# Fitting a nanobody to a polyketide cyclase family protein

A protein surface that mixes nonpolar side chains, charges and exposed backbone poses a chemical problem: a binder has to cover the greasy parts without stripping water from polar groups that it cannot pair. The target here, a polyketide cyclase/dehydrase/lipid transport protein from Betaproteobacteria, presented such a surface across its strands, loops and a stretch of helix.

Target sequence: MPQFVEVQHQQWIAASPATVRAQFADLDHHIQANVHPKLHFQVLERQASSARYVQEVRLLGIKQRDVFERRIEADGSMLDRSVEGFNAGGSLQFRFLPEMQSGRAGTLVDIVIRLPLPPMIGGLLRPLLAAQIRKELTVAALEDRDDIERRGYPRAQPGARMNFRSSANAASGSSRQAP

Starting nanobody (VHH) sequence: EVQLVESGGGVVQPGGSLRLSCAASGFTFSKNVMYWYRQAAGIERELIASISTSGKPEYVDSVKGRFTISRDNSENTMYLQMNSLRAEDTGLYYCAKIFSRTERVDDFDDYAGLVWGQGTLVTVSS

The two are predicted to dock like this:
Amino acid sequence: MPQFVEVQHQQWIAASPATVRAQFADLDHHIQANVHPKLHFQVLERQASSARYVQEVRLLGIKQRDVFERRIEADGSMLDRSVEGFNAGGSLQFRFLPEMQSGRAGTLVDIVIRLPLPPMIGGLLRPLLAAQIRKELTVAALEDRDDIERRGYPRAQPGARMNFRSSANAASGSSRQAP
Amino acid sequence: EVQLVESGGGVVQPGGSLRLSCAASGFTFSKNVMYWYRQAAGIERELIASISTSGKPEYVDSVKGRFTISRDNSENTMYLQMNSLRAEDTGLYYCAKIFSRTERVDDFDDYAGLVWGQGTLVTVSS
């Protein structure tokens, strides 16, 4: 049975769950605005509730390339599975939970990453790898927060926030929309 | 089928009080964090209060000290006591919960991951 390292990180962001999820799902924006300077993305396919993309990153001095398949679940969570590449069989799961912090309404993004361990030294590297993964995940999550809170996402898509916002929620509570 | 039905809205003068109710059915109420949102004309819904499964409330600053959220798990009902109402409190008030994959929902809005009621209108005017 393959062994995995699992890391959880929570990031509070001062924006609605709809806005935060839209930003996390917006791969074109992440590319165009260079939200994560260490990551390189290429979108291969996009559907209303799924996507297929390439991600390249240098982690622990090693260049890693993976093909991810993303699904947006009925509960609004996102699940990205590596189907090909360095971390094949790994996954990221994102949940977007309403939460208030310091009297401000916002979103707690609950992120769980599972990456395969090298088969040669399964359990001995786990704590060190987990710590490094948590550090990189923390930095990336703060970059998304900065993109939303300081840089003002959405900003490169005229009308996108209007199409996604409360009038659609109020008028079309029985329908689904992809950002 | 999950249903959330808000009631208790109406017209009230500034400084007045209203008590809103949210009757819940189709899920295990006691195991769900419950939320109150409000929506003024022309803006998106804003979260204003939440109550944990153990009854612990949280509020945004704009309503803290004036609004009190509570729950009665035996009646599957959440409440919002609104005191010292102001004109800026005017809007449609919604109860909400996080969608669960094991639940059946007619009017699910998956962009926010929340299940909503139809809302109850609160108007604060002199």
């Amino acid at each position: 049975m393959p062994q995995f390292v699992e890391v959880q990180h929570q990031q509070w962001i001062a924006a609605s769950p709809a806005t935060v999820r839209a930003q996390f799902a917006d791969l074109d924006h992440h590319i165009q605005a260079n939200v994560h300077p260490k990551l390189h993305f290429q979108v291969l396919e996009r559907q209303a509730s799924s996507a297929r993309y390439v991600q390249e990153v240098r982690l622990l001095g090693i260049k890693q390339r993976d093909v991810f398949e993303r699904r947006i679940e009925a509960d609004g969570s996102m699940l990205d599975r590596s189907v090909e590449g360095f971390n094949a069989g790994g996954s990221l799961q994102f949940r977007f939970l309403p939460e208030m912090q310091s009297g401000r309404a916002g979103t707690l993004v609950d992120i769980v990453i599972r990456l395969p361990l090298p088969p040669m030294i399964g359990g001995l590297l786990r704590p060190l790898l987990a710590a490094q993964i948590r550090k990189e995940l923390t930095v990336a999550a703060l970059e998304d927060r900065d993109d939303i809170e300081r840089r003002g996402y959405p900003r490169a898509q005229p009308g996108a926030r209007m199409n996604f916002r409360s009038s659609a929620n109020a008028a079309s509570g029985s329908s689904r929309q992809a950002p | 089928e999950v249903q959330l039905v808000e009631s208790g809205g109406g017209v009230v003068q500034p400084g007045g009080s209203l008590r809103l109710s949210c009757a819940a059915s189709g899920f295990t109420f006691s195991k769900n964090v419950m939320y109150w949102y409000r929506q003024a004309a022309g803006i998106e819904r804003e979260l204003i209060a939440s109550i944990s499964t153990s009854g612990k409330p949280e509020y945004v600053d704009s309503v803290k000290g004036r609004f009190t959220i509570s729950r009665d798990n035996s009646e599957n009902t959440m409440y919002l006591q609104m005191n010292s109402l102001r004109a800026e409190d005017t809007g449609l008030y919604y109860c909400a919960k996080i969608f669960s994959r094991t639940e059946r929902v007619d009017d699910f809005d998956d962009y926010a991951g929340l299940v909503w009621g139809q809302g109850t209108l609160v108007t604060v005017s002199s």

All structures and binding changes described here were predicted by computation, not observed in experiments. Residues are numbered sequentially along each chain, without an antibody numbering scheme.

At the start, the binder's Tyr35, Ile98 and Leu114 gathered around target Pro98. Its framework residues Leu47 and Val60 covered target Met100 and Ala105, while its CDR3 loop reached target Ala74 and Asp75. Each trial modified the parent sequence, meaning the best design up to that point.

## Trial 1: Ile98Glu

Binder Ile98, in CDR3, rested against target Pro98. Following Ile98Glu, predicted binding to the target was greatly reduced, and the parent sequence was kept. The variant had no reliable placement on the target. A likely reason was the cost of taking a carboxylate out of water and setting it beside a nonpolar ring.

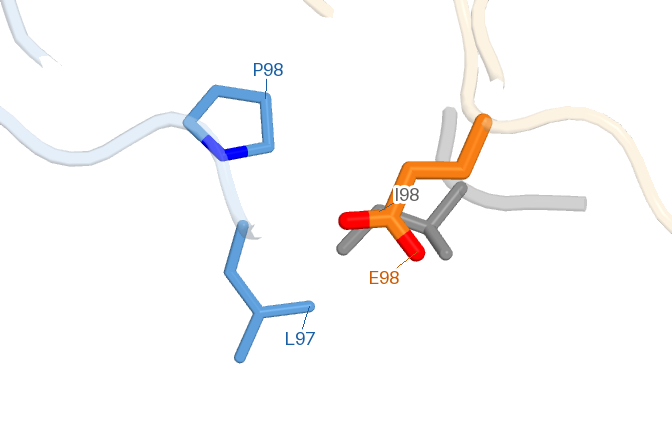
Binder Ile98Glu is shown near target Leu97 and Pro98, with the old side chain gray, the new one orange and target residues blue. Each close-up shows one of several predicted models, with close polar atoms joined by dashes; the description keeps to bonds found in a majority of the models.

## Trial 2: Ile98Val/Phe99Pro

In CDR3, Ile98 touched target Pro98, and its neighbor Phe99 lay over target Ala74 and Asp75. Should Ile98Val/Phe99Pro be adopted, the prediction ran, the target would be held more tightly. Both substitutions were carried forward.

The binder shifted, bringing its Val98 against target Leu97, its Pro99 against target Asp75 and its Glu58 against target Met100. Smaller side chains and a stiffer backbone may have seated the loop better, but this trial could not separate the two substitutions.

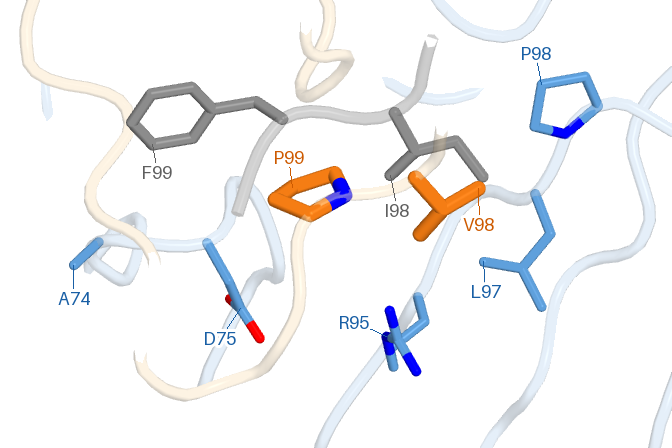
Binder Ile98Val/Phe99Pro is shown with target Ala74, Asp75, Leu97 and Pro98.

## Trial 3: Leu114Tyr

Binder Leu114, late in CDR3, leaned on target Pro98. Leu114Tyr was computed to be strongly unfavorable for binding and was discarded. No dependable complex emerged, suggesting that a long, rigid phenol did not fit where the branched aliphatic chain had sat.

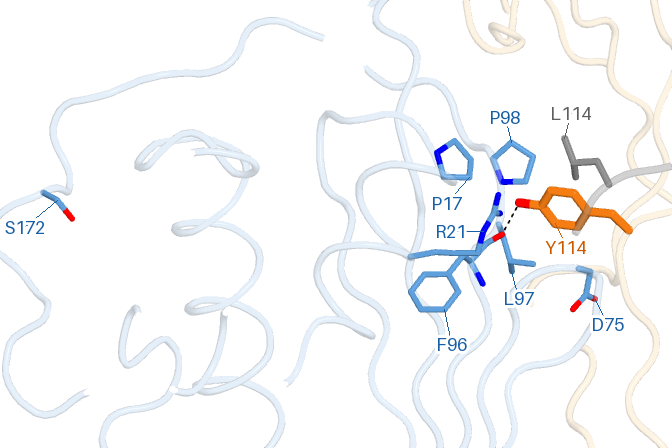
Binder Leu114Tyr is shown among target residues including Pro17, Arg21, Leu97 and Pro98.

## Trial 4: Glu58Asn

Binder Glu58, in CDR2, lay against target Met100. Following Glu58Asn, modelled binding was enhanced, and the substitution joined the parent sequence.

In an adjusted pose, Asn58 still touched target Met100 and also hydrogen-bonded to its backbone. A short, neutral amide probably suited this spot because it could pair with backbone without placing a charge beside methionine.

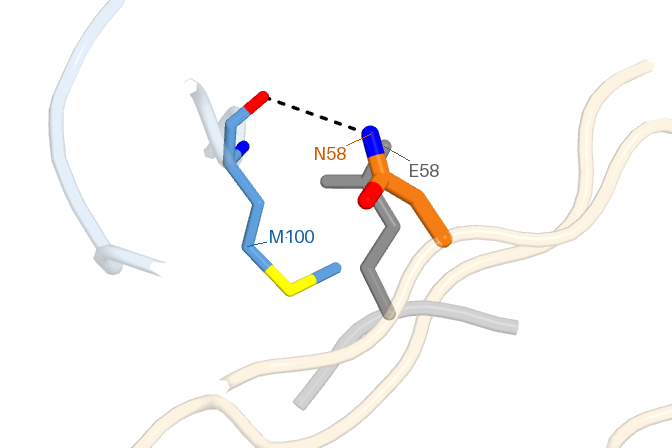
Binder Glu58Asn is shown beside target Met100.

## Trial 5: Val98Phe

Binder Val98 contacted the strand residue Leu97 of the target. Were Val98Phe adopted, the target would be expected to be held more weakly, so valine stayed.

Phe98 still reached target Leu97, but the binder moved, and its Val105 lost a backbone hydrogen bond to target Ala74 and contact with target Asp75. The larger ring may have levered CDR3 away from that loop.

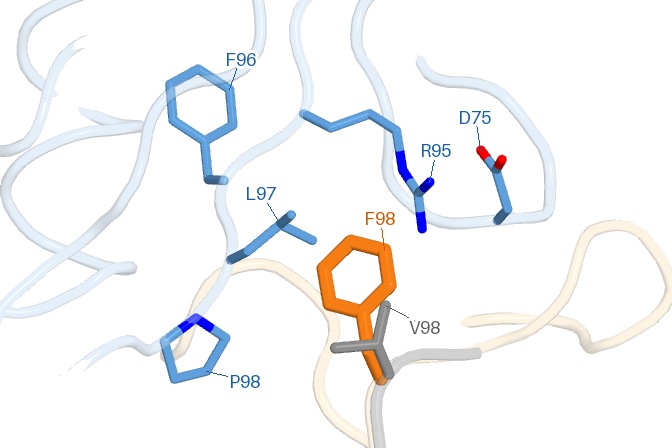
Binder Val98Phe is shown with target Asp75 and Arg95 through Pro98.

## Trial 6: Tyr35Asn/Asp109Tyr

Tyr35, in CDR1, lay against target Pro98 and hydrogen-bonded to its backbone. Asp109, in CDR3, only grazed target Ala168, Asn169 and Ser174. For predicted binding, Tyr35Asn/Asp109Tyr was highly unfavorable, and neither substitution was kept.

The variant could not be positioned with confidence. Asparagine was plausibly too short to replace the contacts of binder Tyr35, although the new tyrosine could also have interfered.

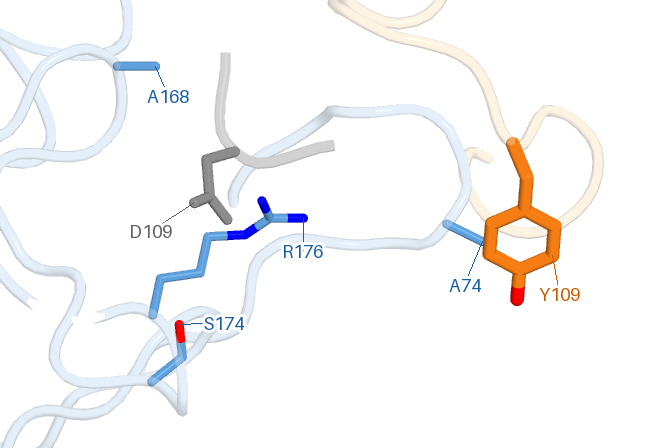
Binder Asp109Tyr is shown with target Ala74, Ala168, Ser174 and Arg176, with the variant laid onto the earlier design's pose.

## Trial 7: Tyr59Phe/Arg104Lys

Binder Tyr59, in CDR2, brushed target Met100 and Gly103, while binder Arg104, in CDR3, brushed target Ala74. Following Tyr59Phe/Arg104Lys, predicted binding was essentially unaltered, and the parent sequence stood.

Both replacements kept those faint contacts, and the backbone of binder Ala112 gained a hydrogen bond to target Arg21. Preserving the ring and the positive charge at these peripheral positions probably left little to change.

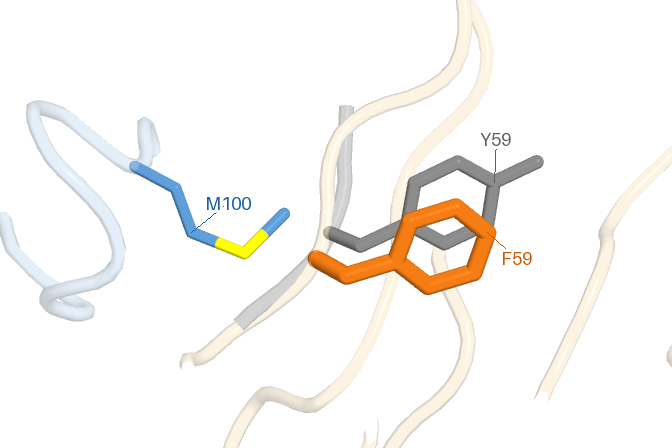
Binder Tyr59Phe is shown near target Met100.

## Trial 8: Asp110Val/Leu114Val

Within CDR3, Asp110 had no lasting contact with the target, whereas Leu114 met target Pro98. Should Asp110Val/Leu114Val be adopted, the model indicated, the target would be held far more weakly. The pair was dropped.

No trustworthy bound arrangement was found. Valine may have been too short to reach target Pro98, which would fit a need for leucine's shape, but removing the aspartate could also have mattered.

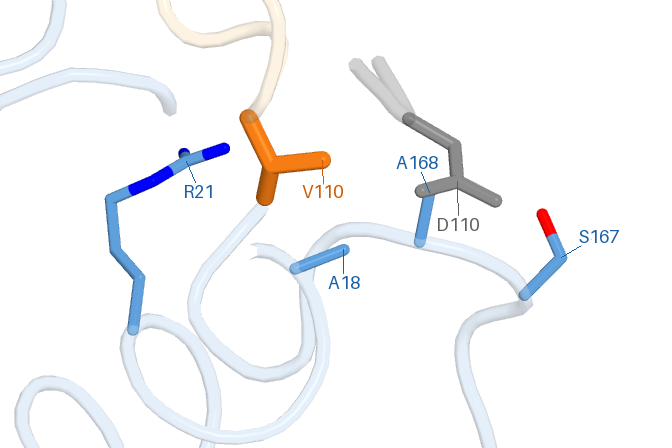
Binder Asp110Val is shown with target Ala18, Arg21, Ser167 and Ala168, with the variant superimposed on the earlier design's pose.

## Trial 9: Asn58Ile

Binder Asn58 touched target Met100 and hydrogen-bonded to its backbone. Asn58Ile was predicted to be very unfavorable for binding, and asparagine was retained.

The model gave no credible placement. Isoleucine might seem a natural partner for methionine, but its branched, wholly nonpolar side chain may have crowded the target backbone while offering it no polar partner.

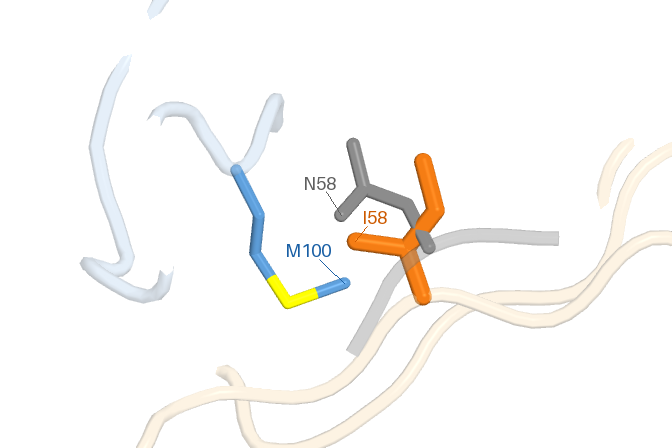
Binder Asn58Ile is shown beside target Met100.

## Trial 10: Val105Ile

Binder Val105, in CDR3, touched target Asp75 and shared a backbone hydrogen bond with target Ala74. Following Val105Ile, computed binding was about the same, so the parent sequence was unchanged.

The pose shifted, and Ile105 kept the contact with target Asp75 without the hydrogen bond. Apparently the extra carbon was tolerated and that bond was dispensable.

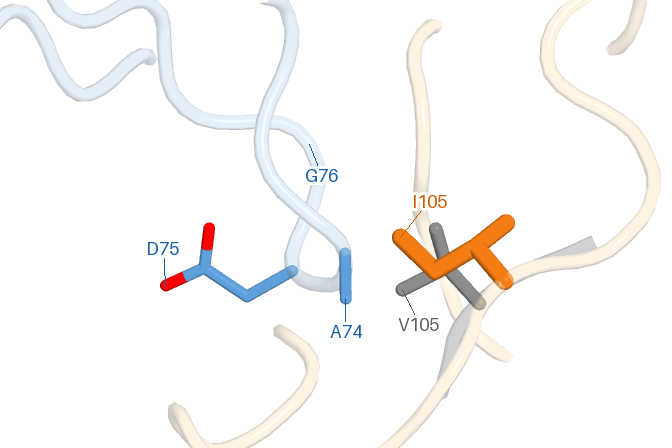
Binder Val105Ile is shown with target Ala74, Asp75 and Gly76.

## Trial 11: Glu103Thr

Binder Glu103, in CDR3, skimmed target Ala74 and Asp75. With Glu103Thr adopted, the target would be held more weakly, according to the prediction, and the substitution was set aside.

Thr103 grazed only target Ala74, and as the pose changed, binder Val105 lost its hold on target Ala74 and Asp75. Removing the charge or adding a branch near the backbone may have reshaped CDR3.

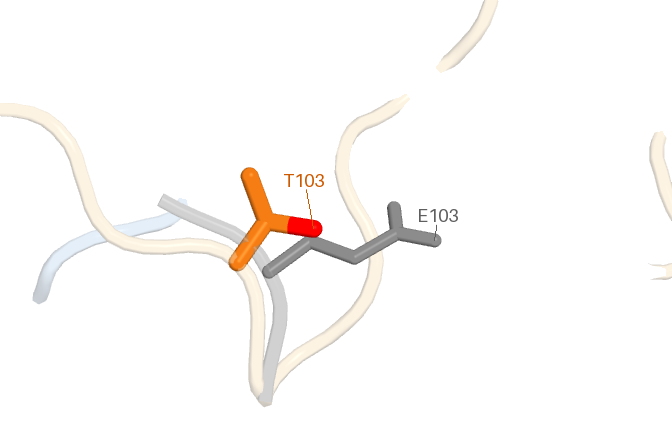
Binder Glu103Thr is shown, with no target residue close enough to be drawn.

## Trial 12: Glu103Asp

The same binder Glu103, at the fringe of target Ala74 and Asp75, was next shortened by one carbon with its charge intact. Glu103Asp was favorable for predicted binding and entered the parent sequence.

Asp103 itself made no persistent contact. The binder shifted, however, and its Arg101 gained salt bridges to target Glu73 and Asp75 while settling against the latter. Binder Val105 lost the same contacts as with threonine, so that loss alone could not explain the previous result. The shorter acid probably acted indirectly, favoring a loop shape that presented the arginine to the target's acids.

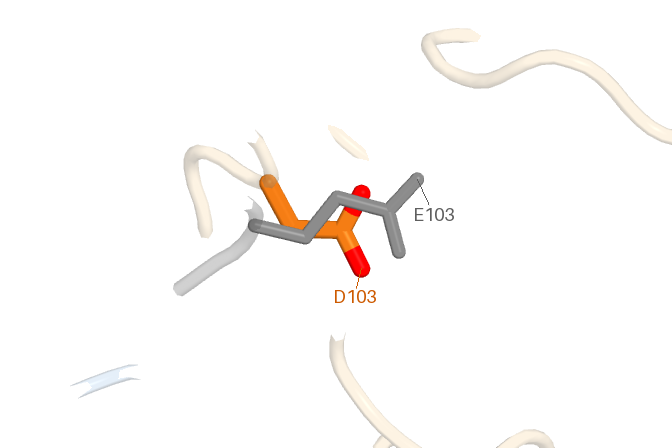
Binder Glu103Asp is shown, with no target residue near enough to appear.

## Trial 13: Ser100Arg

Binder Ser100, in CDR3, made glancing contact with target Asp75. Following Ser100Arg, modelled binding was practically unaltered, and serine remained.

Arg100 also only grazed target Asp75, while binder Asp110 gained contact with target Arg165. The added charge formed no salt bridge, which may explain why being near an acid brought no benefit.

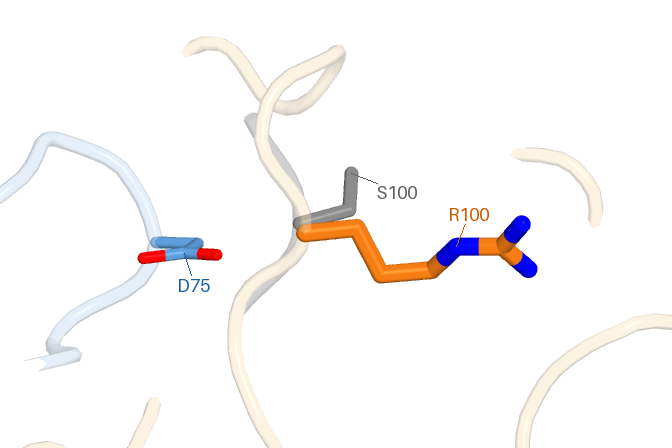
Binder Ser100Arg is shown near target Asp75, with the old binder laid onto the new pose.

## Trial 14: Phe108Val

Binder Phe108, in CDR3, lightly touched target Ala74 and Gly76. Were Phe108Val adopted, the target would be held about equally tightly in the model. It was not carried forward.

Val108 had no stable contact, suggesting that the ring had contributed little. Binder Asn58 also lost its hydrogen bond to target Met100, so that bond alone may not have accounted for asparagine's advantage.

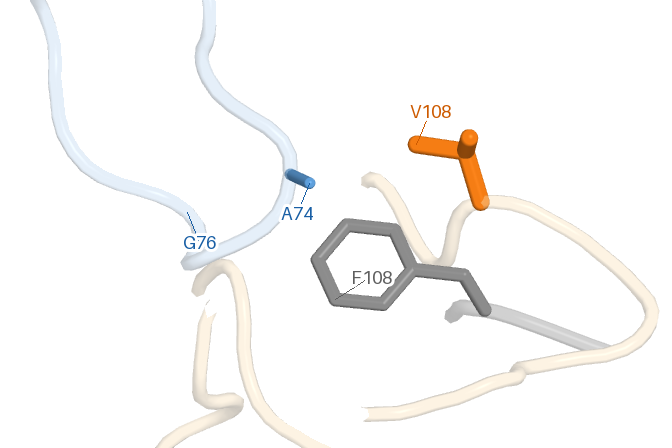
Binder Phe108Val is shown with target Ala74 and Gly76.

## Trial 15: Tyr59Ile/Leu114Pro

Binder Tyr59 lay at the edge of target Met100 and Gly103, and binder Leu114 sat against target Pro98. Tyr59Ile/Leu114Pro was computed to be severely unfavorable for binding and was rejected.

No convincing complex was obtained. Proline may have removed leucine's contact and distorted the CDR3 backbone, though a contribution from Tyr59Ile could not be excluded.

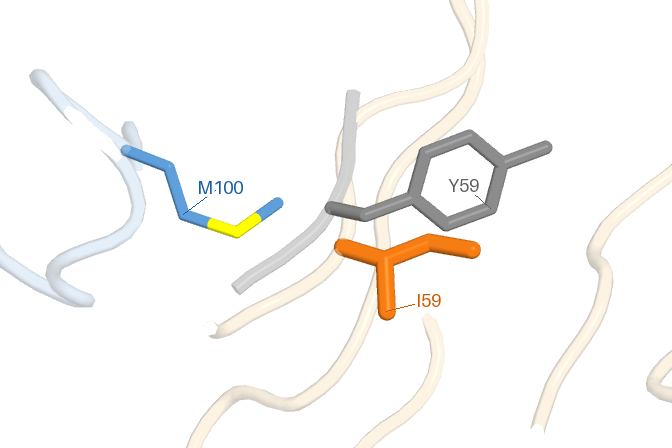
Binder Tyr59Ile is shown near target Met100.

## Trial 16: Val98Trp/Pro99Arg

Binder Val98 and Pro99 contacted target Leu97 and Asp75, respectively. Following Val98Trp/Pro99Arg, predicted binding was sharply reduced, and the parent sequence was kept.

Trp98 spread across target Phe96, Leu97 and Pro98, while Arg99 touched target Asp75 and hydrogen-bonded to the backbone of target Ala74. Yet the binder moved, and its Tyr111 left target Ala18. The combined bulk may have bought local contacts at the expense of overall fit.

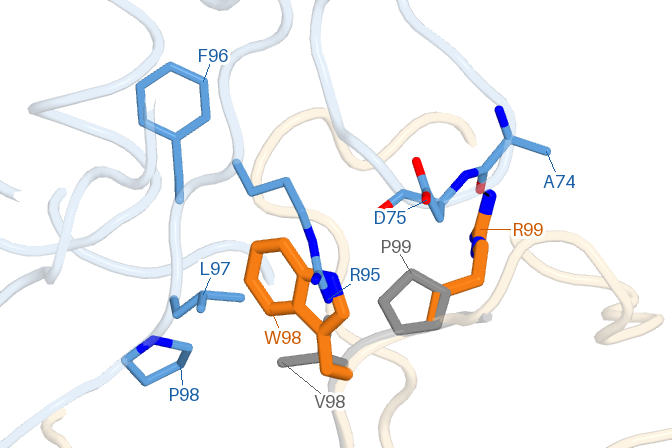
Binder Val98Trp/Pro99Arg is shown with target Ala74, Asp75 and Arg95 through Pro98, with the old binder superimposed on the new pose.

## Trial 17: Pro99Phe

Binder Pro99 rested on target Asp75, and this substitution restored the starting residue. Should Pro99Phe be adopted, the prediction was that the target would be held more weakly. Proline stayed.

Phe99 touched target Ala74 and Asp75, and binder Val98 gained contact with target Pro98. However, binder Leu47 and Ala112 parted from target Pro98 and Pro17, respectively. This reversal isolated a benefit of proline in this parent sequence, perhaps from restraining the loop.

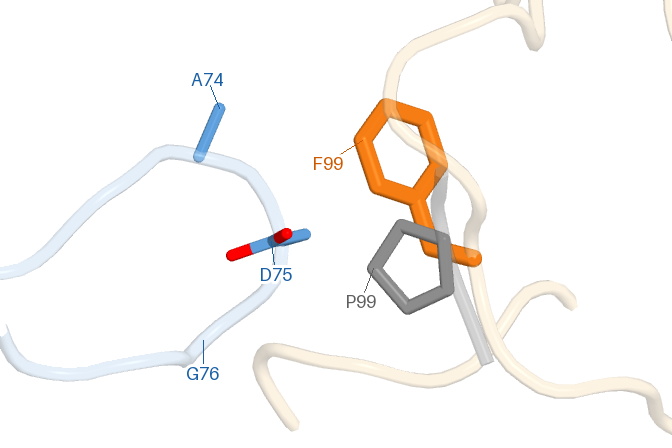
Binder Pro99Phe is shown with target Ala74, Asp75 and Gly76.

## The resulting design

The best design overall came from trial 12 and carried Glu58Asn/Ile98Val/Phe99Pro/Glu103Asp. It was predicted to bind far better than the start, although its modelled interface was only moderately certain.

Final sequence: EVQLVESGGGVVQPGGSLRLSCAASGFTFSKNVMYWYRQAAGIERELIASISTSGKPNYVDSVKGRFTISRDNSENTMYLQMNSLRAEDTGLYYCAKVPSRTDRVDDFDDYAGLVWGQGTLVTVSS

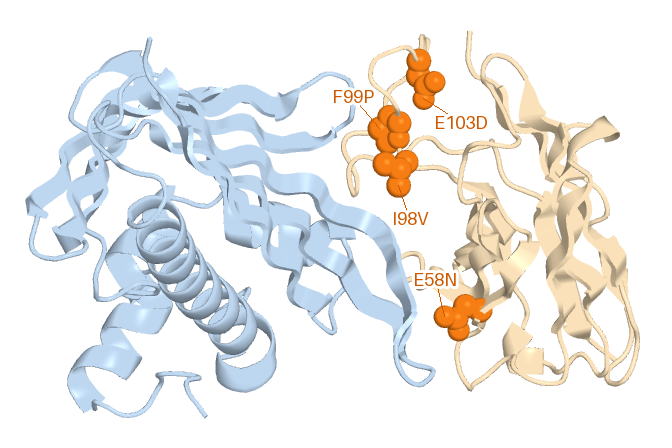
The whole final complex is shown with the target pale blue, the binder pale orange and the side chains that differ from the start as orange spheres.

## What this target wants from a binder

Around target Leu97 and Pro98, the predictions favored closely fitted, largely nonpolar side chains: the binder's Tyr35, Leu47, Leu114 and a compact aliphatic residue such as valine at position 98. Beside target Met100, they favored a small neutral amide at binder position 58. Binder Leu47 and Val60 covered target Met100 and Ala105, and binder Asp61 paired backbones with target Gly103, though these framework residues were never varied.

At target Glu73 and Asp75, the preferred binder combined a rigid Pro99, a salt-bridging Arg101 and a short acid at position 103 that seemed to act indirectly. Binder Asp110, Tyr111 and Ala112 met the target helix at Pro17, Ala18 and Arg21, and binder Glu44 hydrogen-bonded to target Ser16.

The predictions argued against an acid or an aromatic ring at binder position 98, phenylalanine at 99, isoleucine at 58 and threonine at 103. Every variant that replaced binder Leu114 or Tyr35 fared much worse, although only Leu114Tyr was tested alone. Overall, they favored compact side chains that let the whole interface settle over larger ones that added contacts in one place.